Scientist: How does a binder grip a surface made largely of small side chains, with polar groups scattered among them? That is the problem posed by this mostly helical site on a dinitrogenase iron-molybdenum cofactor biosynthesis protein from the Terrabacteria group.

The target: MKIAVSAQGKSVEAAVDPRFGRCPYLVIVDTATMDAEGMDNPGALAGTGAGVAAAQIAADAGAEAVITGVVGPHAFEALSSGKIRAYGPAKGSVRDAVEQFQAGQLGELQQPNAPLHAGDRRHLT

The starting nanobody, numbered sequentially: QVQLVESGGGLVQAGGSLRLSCVVSGSVPSRYVMGWYRQAPGKQRELVAAISSLGITSYVDSVKGRFTISKDNAKKTVYLQMNSLKPEDTADYFCNLVPFSNFNNEVWGQGTQVTVSS

Modelled complex:
Amino acid sequence: MKIAVSAQGKSVEAAVDPRFGRCPYLVIVDTATMDAEGMDNPGALAGTGAGVAAAQIAADAGAEAVITGVVGPHAFEALSSGKIRAYGPAKGSVRDAVEQFQAGQLGELQQPNAPLHAGDRRHLT
Amino acid sequence: QVQLVESGGGLVQAGGSLRLSCVVSGSVPSRYVMGWYRQAPGKQRELVAAISSLGITSYVDSVKGRFTISKDNAKKTVYLQMNSLKPEDTADYFCNLVPFSNFNNEVWGQGTQVTVSS
């Protein structure tokens, strides 16, 4: 299966970026072959809709799951809308995170795990 | 190169419905995010709903369950179905498109007014 990892660089040696939507790169890994392709996440620069943009980038790459550190409420909604499962929180390298995922040691997020400012609905990131 | 034209605004009683349309013309990019924004007098423009070229959506909490963003690729049109309208939904509504090829090259329509009377 293909998975997308939020990353600080384009290789499996890059560190996981904890922020889905705002990470500079997505590393797409085919877990059957361990082939990897690093992709820019231009949605990280979007003023609005960054979670929707990042989710589309992952979906276009054929990813069925995302590995990341934190997912905010709007990004989680976007991933759910795209039928993409989220796993985390991940740390270490992209390689480390994928190995944990394959070993069943990385939990699926059932809800957002990044706080939205309580009572403030004006921020969409 | 890309142009957006909104329509469908108007005056409606509270509890009523409107459907806004945003027609995309010119060279429509294959990958994009489109959104509906609104701006009430004296307030900042805010995102209402977003949809990607693949149909991935997100909404602000104040409209969830009442508004639906959708698209028709054949008509190059994005819609905002607004149900159970409230006076606080009164605003100018704007359509926006951000292409994935250049996130700094966003395009805006001229807007359509929605007025909800009590």

Colleague: Every structure and binding outcome here is a computer model's judgment, not a measurement.

Scientist: Binder S52, in CDR2, hydrogen-bonds to and rests against target Q56. Is S52R a gain, a loss, or no real change?

Colleague: A large predicted loss, with no dependable binding pose. Arginine probably cannot fit where serine tucks in.

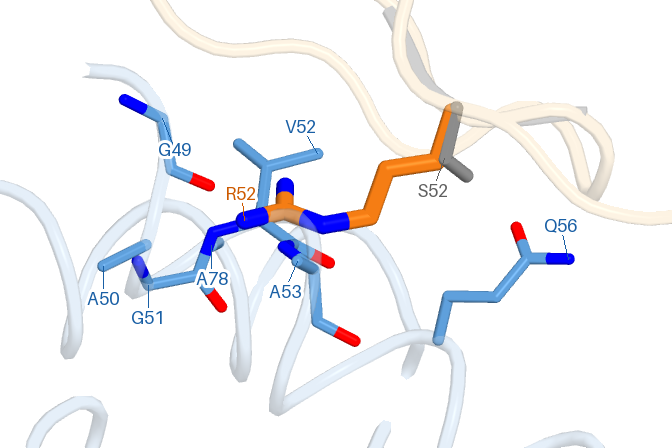
S52R overlaid on the incumbent's pose near target V52, A53 and Q56, with the old side chain gray, the new orange and target residues blue. These views use one predicted model apiece and draw its polar contacts as dashes; the text goes by what most predictions agree on, which may be fewer bonds.

Scientist: Binder L54 lies against target Q56 and A59, and its backbone bonds to Q56. Does L54F help or hurt?

Colleague: It hurts badly in the prediction, leaving the pose uncertain. The rigid ring may crowd the helix.

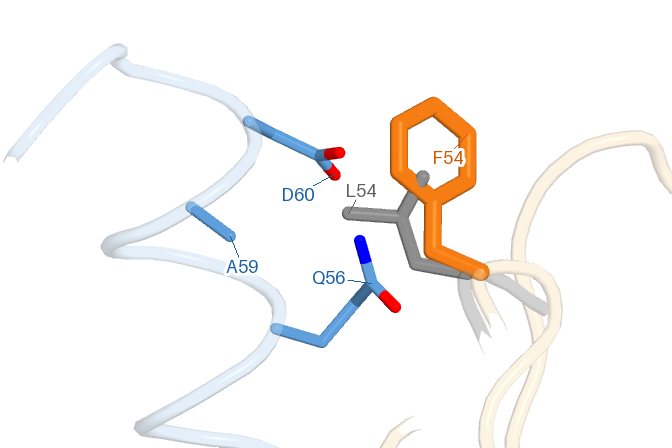
L54F beside target Q56, A59 and D60.

Scientist: How would you label V33E+G55S+F103I? Binder V33, in CDR1, contacts target V52 and A53; G55 grazes target S81; F103, in CDR3, covers target P42, G43, A46 and A53.

Colleague: A large computed loss, without a reliable pose. Burying a charge against nonpolar residues could be costly, but no swap is isolated.

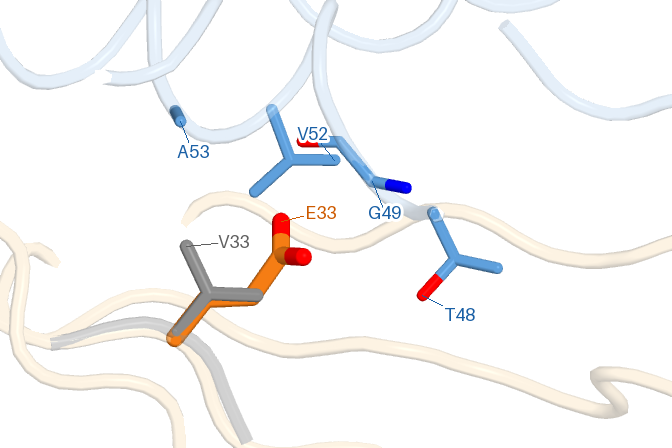
V33E overlaid on the incumbent's pose near target V52 and A53.

Scientist: Is G55H alone, at that glancing contact with target S81, an upgrade?

Colleague: No, a predicted downgrade. Histidine also just grazes S81, so contacts don't explain it. Perhaps the loop needs glycine's backbone freedom.

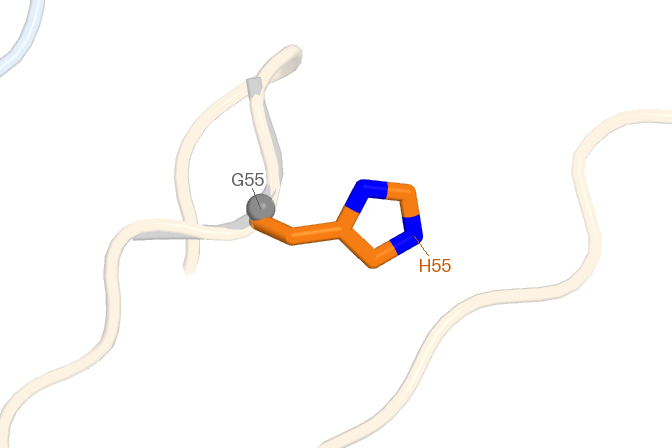
G55H, with no target residue close enough to draw.

Scientist: Binder A50 brushes target V52, and L54 sits on target Q56 and A59. How does A50G+L54F affect binding?

Colleague: Predicted binding decreases sharply, and no convincing pose emerges. L54F does that alone, so we learn little about A50G.

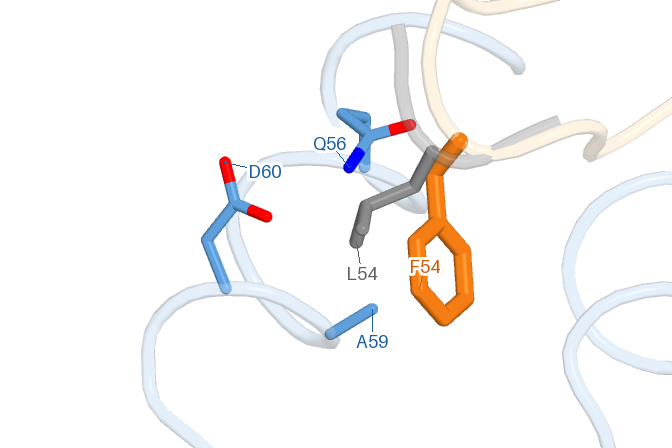
L54F, from A50G+L54F, near target Q56, A59 and D60.

Scientist: Say we put F103Y over target P42, G43, A46 and A53. Gain or loss?

Colleague: No real change is predicted. Tyrosine keeps P42 and G43 but leaves both alanines. Retaining a ring may suffice.

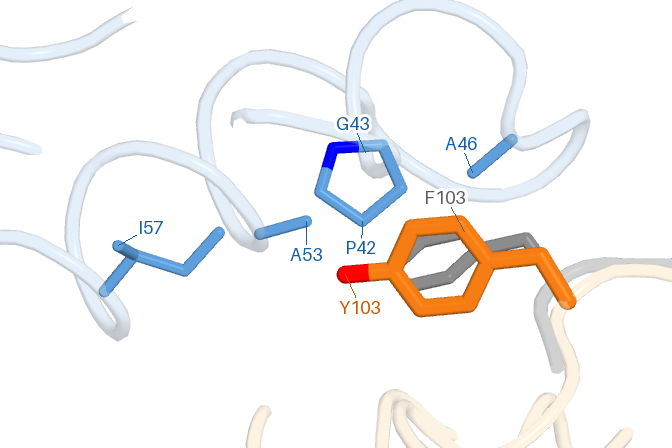
F103Y near target P42, G43, A46 and A53.

Scientist: Binder S53 and L54 both hydrogen-bond to target Q56, while Y59 skims target H74 and E77. Does S53T+L54P+Y59G help?

Colleague: It hurts greatly in the model, with no settled pose. Proline lacks a backbone NH and could distort the loop, though the other swaps may contribute.

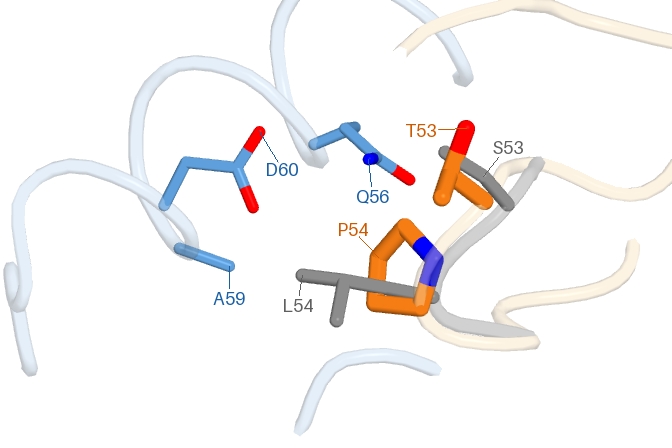
S53T and L54P overlaid on the incumbent's pose near target Q56, A59 and D60.

Scientist: Binder S53 bonds to target Q56 through backbone and side chain. What label does S53N get?

Colleague: A predicted loss, with the pose in doubt. Asparagine is polar too, but may present its bonding groups at the wrong angles.

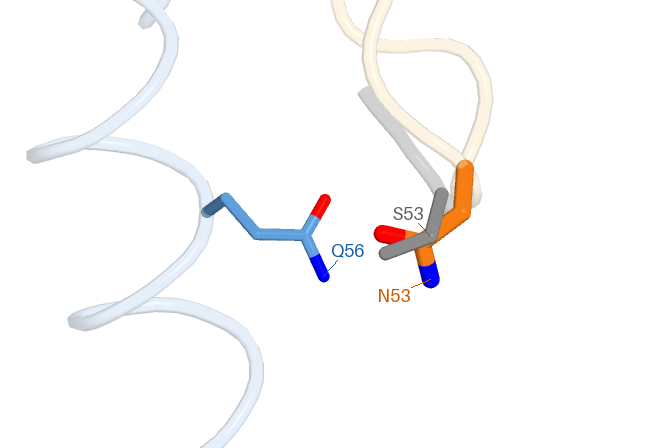
S53N beside target Q56.

Scientist: Binder T57 bonds to target S81 through backbone and hydroxyl; F100, in CDR3, lies on target A53, Q56 and I57. Is T57I+F100I an upgrade?

Colleague: More of a predicted sidegrade. Binder I57 keeps the backbone bond, and I100 retains target Q56 and I57. Neither hydroxyl nor ring seems essential.

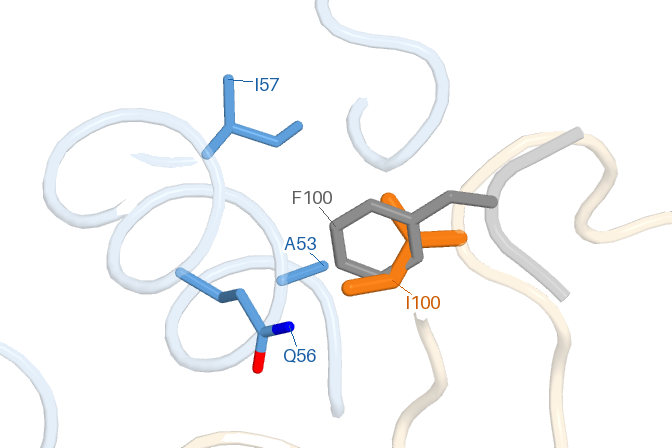
F100I near target A53, Q56 and I57.

Scientist: Classify L54G+Y59K+F100L. Binder L54 touches target Q56 and A59, Y59 skims target H74 and E77, and F100 covers target A53, Q56 and I57.

Colleague: Predicted binding increases, making this the incumbent. G54 keeps the backbone bond to Q56, L100 meets A53 and Q56, and K59 only grazes target T48, H74 and E77. Binder S53 loses a bond to Q56. Contacts don't explain the gain, and no single swap earns credit.

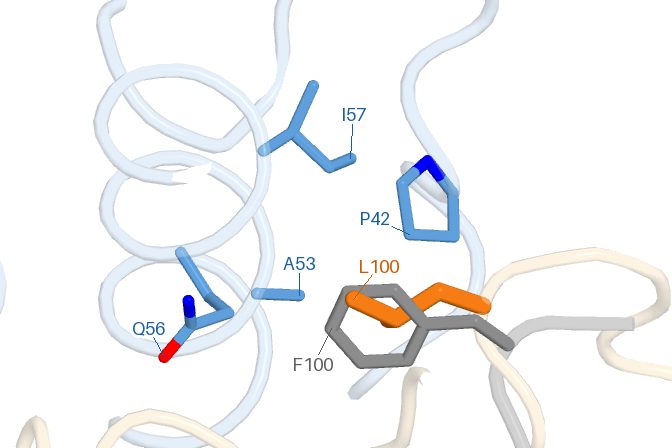
F100L near target P42, A53, Q56 and I57.

Scientist: Binder S53 now only brushes target Q56, and K59 has just those light contacts. Gain or loss for S53H+K59H?

Colleague: A predicted gain, so both carry forward. H53 leans on Q56 and hydrogen-bonds to target D60. H59 bonds to target E77 through backbone and side chain, while binder L100 slips off target A53. Histidine can donate hydrogen bonds to carboxylates, which plausibly helps at either position.

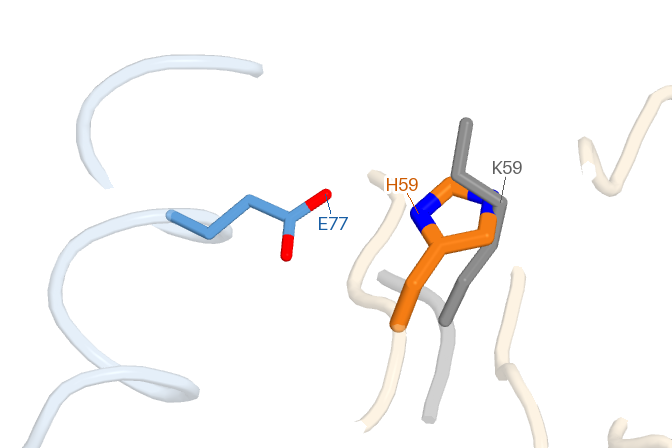
K59H beside target E77.

Scientist: Binder G55 skims target Q56 and S81, and H59 holds target E77. Does G55Q+H59Y help or hurt?

Colleague: It is predicted to hurt badly, with no trustworthy pose. Losing glycine or the E77 bonds could be responsible, though the starting design accommodates tyrosine there.

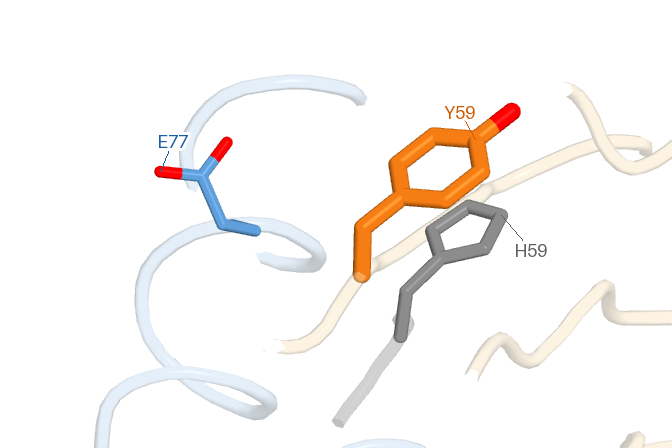
H59Y beside target E77.

Scientist: Label V33S+A50Y+E106Q. Binder V33 and A50 press on target V52, V33 also on target A53, and E106, in CDR3, has no lasting contact.

Colleague: A large modelled loss, with the pose unresolved. Tyrosine may overfill alanine's space, and serine offers less nonpolar surface, but their effects can't be separated.

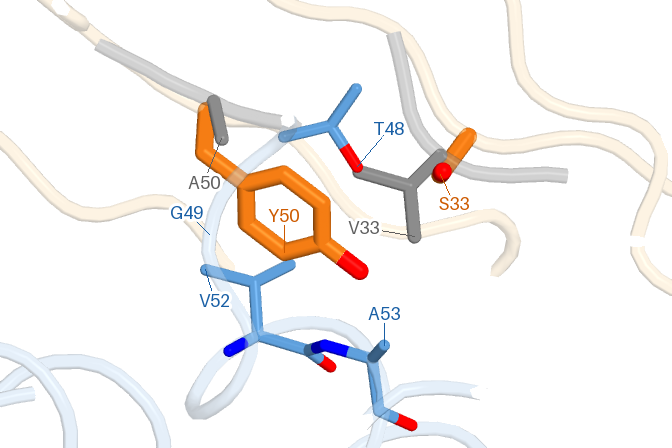
V33S and A50Y overlaid on the incumbent's pose near target T48, G49, V52 and A53.

Scientist: Binder R31, in CDR1, forms a salt bridge with target D60, H59 bonds to target E77, and E106 has no steady partner. Is R31Q+H59Y+E106D an upgrade?

Colleague: No, a steep predicted downgrade, lacking a credible pose. Weakening the hold on both acids is a plausible cause.

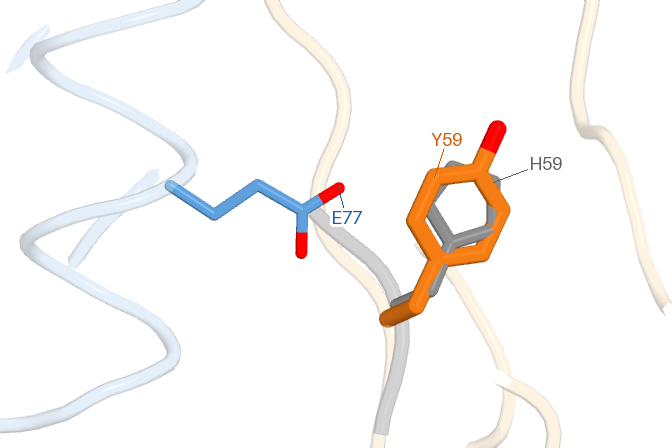
H59Y overlaid on the incumbent's pose beside target E77.

Scientist: Binder L100 rests on target Q56. What does L100N do to binding?

Colleague: Computed binding decreases greatly. Asparagine only grazes target P42 and I57. It resembles leucine in size, so this position probably needs nonpolar character.

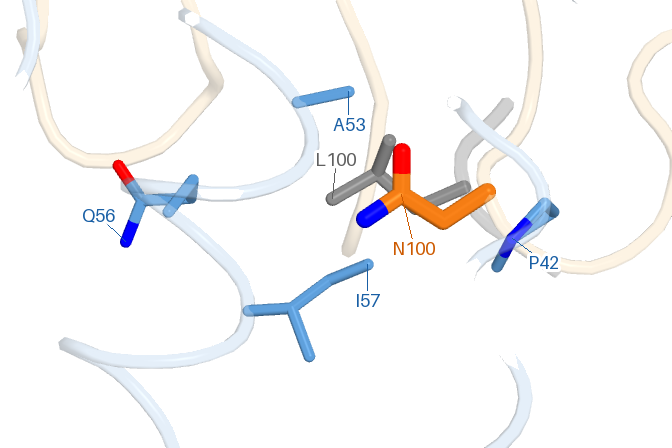
L100N near target P42, A53, Q56 and I57.

Scientist: In the incumbent, binder T57 bonds to target S81 only through its backbone. Gain or loss for T57L?

Colleague: A predicted gain, giving a new incumbent. Leucine keeps that bond and nestles against S81. Binder H53 gains a bond to target Q56, L100 regains target A53, and S58 exchanges a bond to target H74's backbone for contact with target E77. Leucine's shape may seat the loop better.

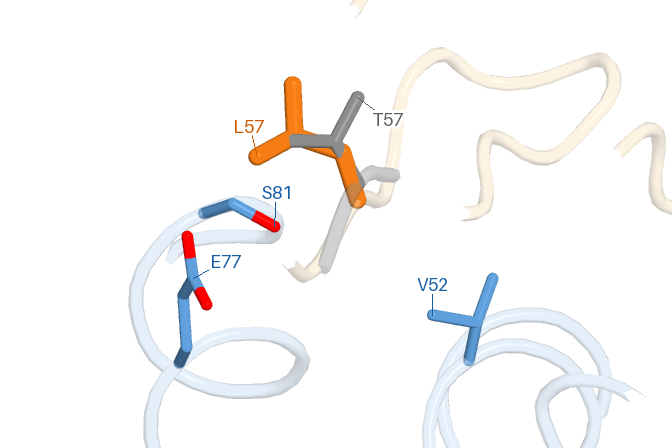
T57L near target V52, E77 and S81.

Scientist: Binder V33 contacts target V52 and A53, H53 bonds to target Q56 and D60, and F103 covers target P42, G43, A46 and A53. Does V33T+H53L+F103L help?

Colleague: It hurts severely in the prediction. T33 keeps only A53, L53 has no stable contact, and L103 touches target P42, G43 and L45. Leucine cannot replace histidine's hydrogen bonds, which is probably part of the cost.

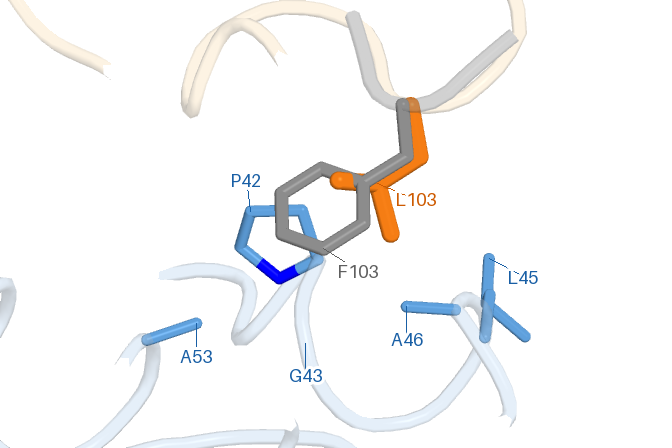
F103L near target P42, G43, L45, A46 and A53.

Scientist: Which design comes out best?

Colleague: The one carrying S53H+L54G+T57L+Y59H+F100L, with a confidently modelled interface and far better predicted binding than the start.

Its sequence: QVQLVESGGGLVQAGGSLRLSCVVSGSVPSRYVMGWYRQAPGKQRELVAAISHGGILSHVDSVKGRFTISKDNAKKTVYLQMNSLKPEDTADYFCNLVPLSNFNNEVWGQGTQVTVSS

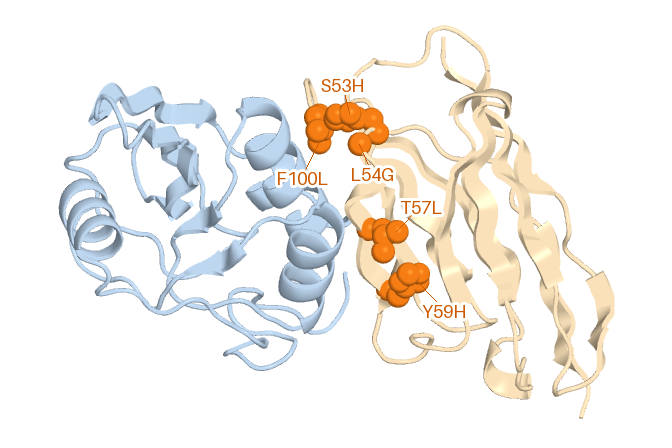
The final complex, with the target pale blue, the binder pale orange and changed side chains as orange spheres.

Scientist: So what does this target want?

Colleague: The predictions favor a compact CDR2 around target Q56, with binder S52, H53 and the G54 backbone supplying hydrogen bonds, and glycine kept at 55. They favor partners for both target acids: binder R31 and H53 for D60, and H59 and framework K64 for E77.

The nonpolar patch around target V52 and A53 is covered by binder V33, I56, L100 and F103, with tyrosine tolerated at 103. Binder L57 suits target S81, and framework Y37 bonds to target T48, though Y37, I56 and K64 are never varied.

On the binder, the predictions argue against arginine at 52, phenylalanine at 54, histidine at 55, and asparagine at 53 or 100. Polar residues at 33 and a bulky one at 50 also look risky, but that evidence comes only from combined swaps.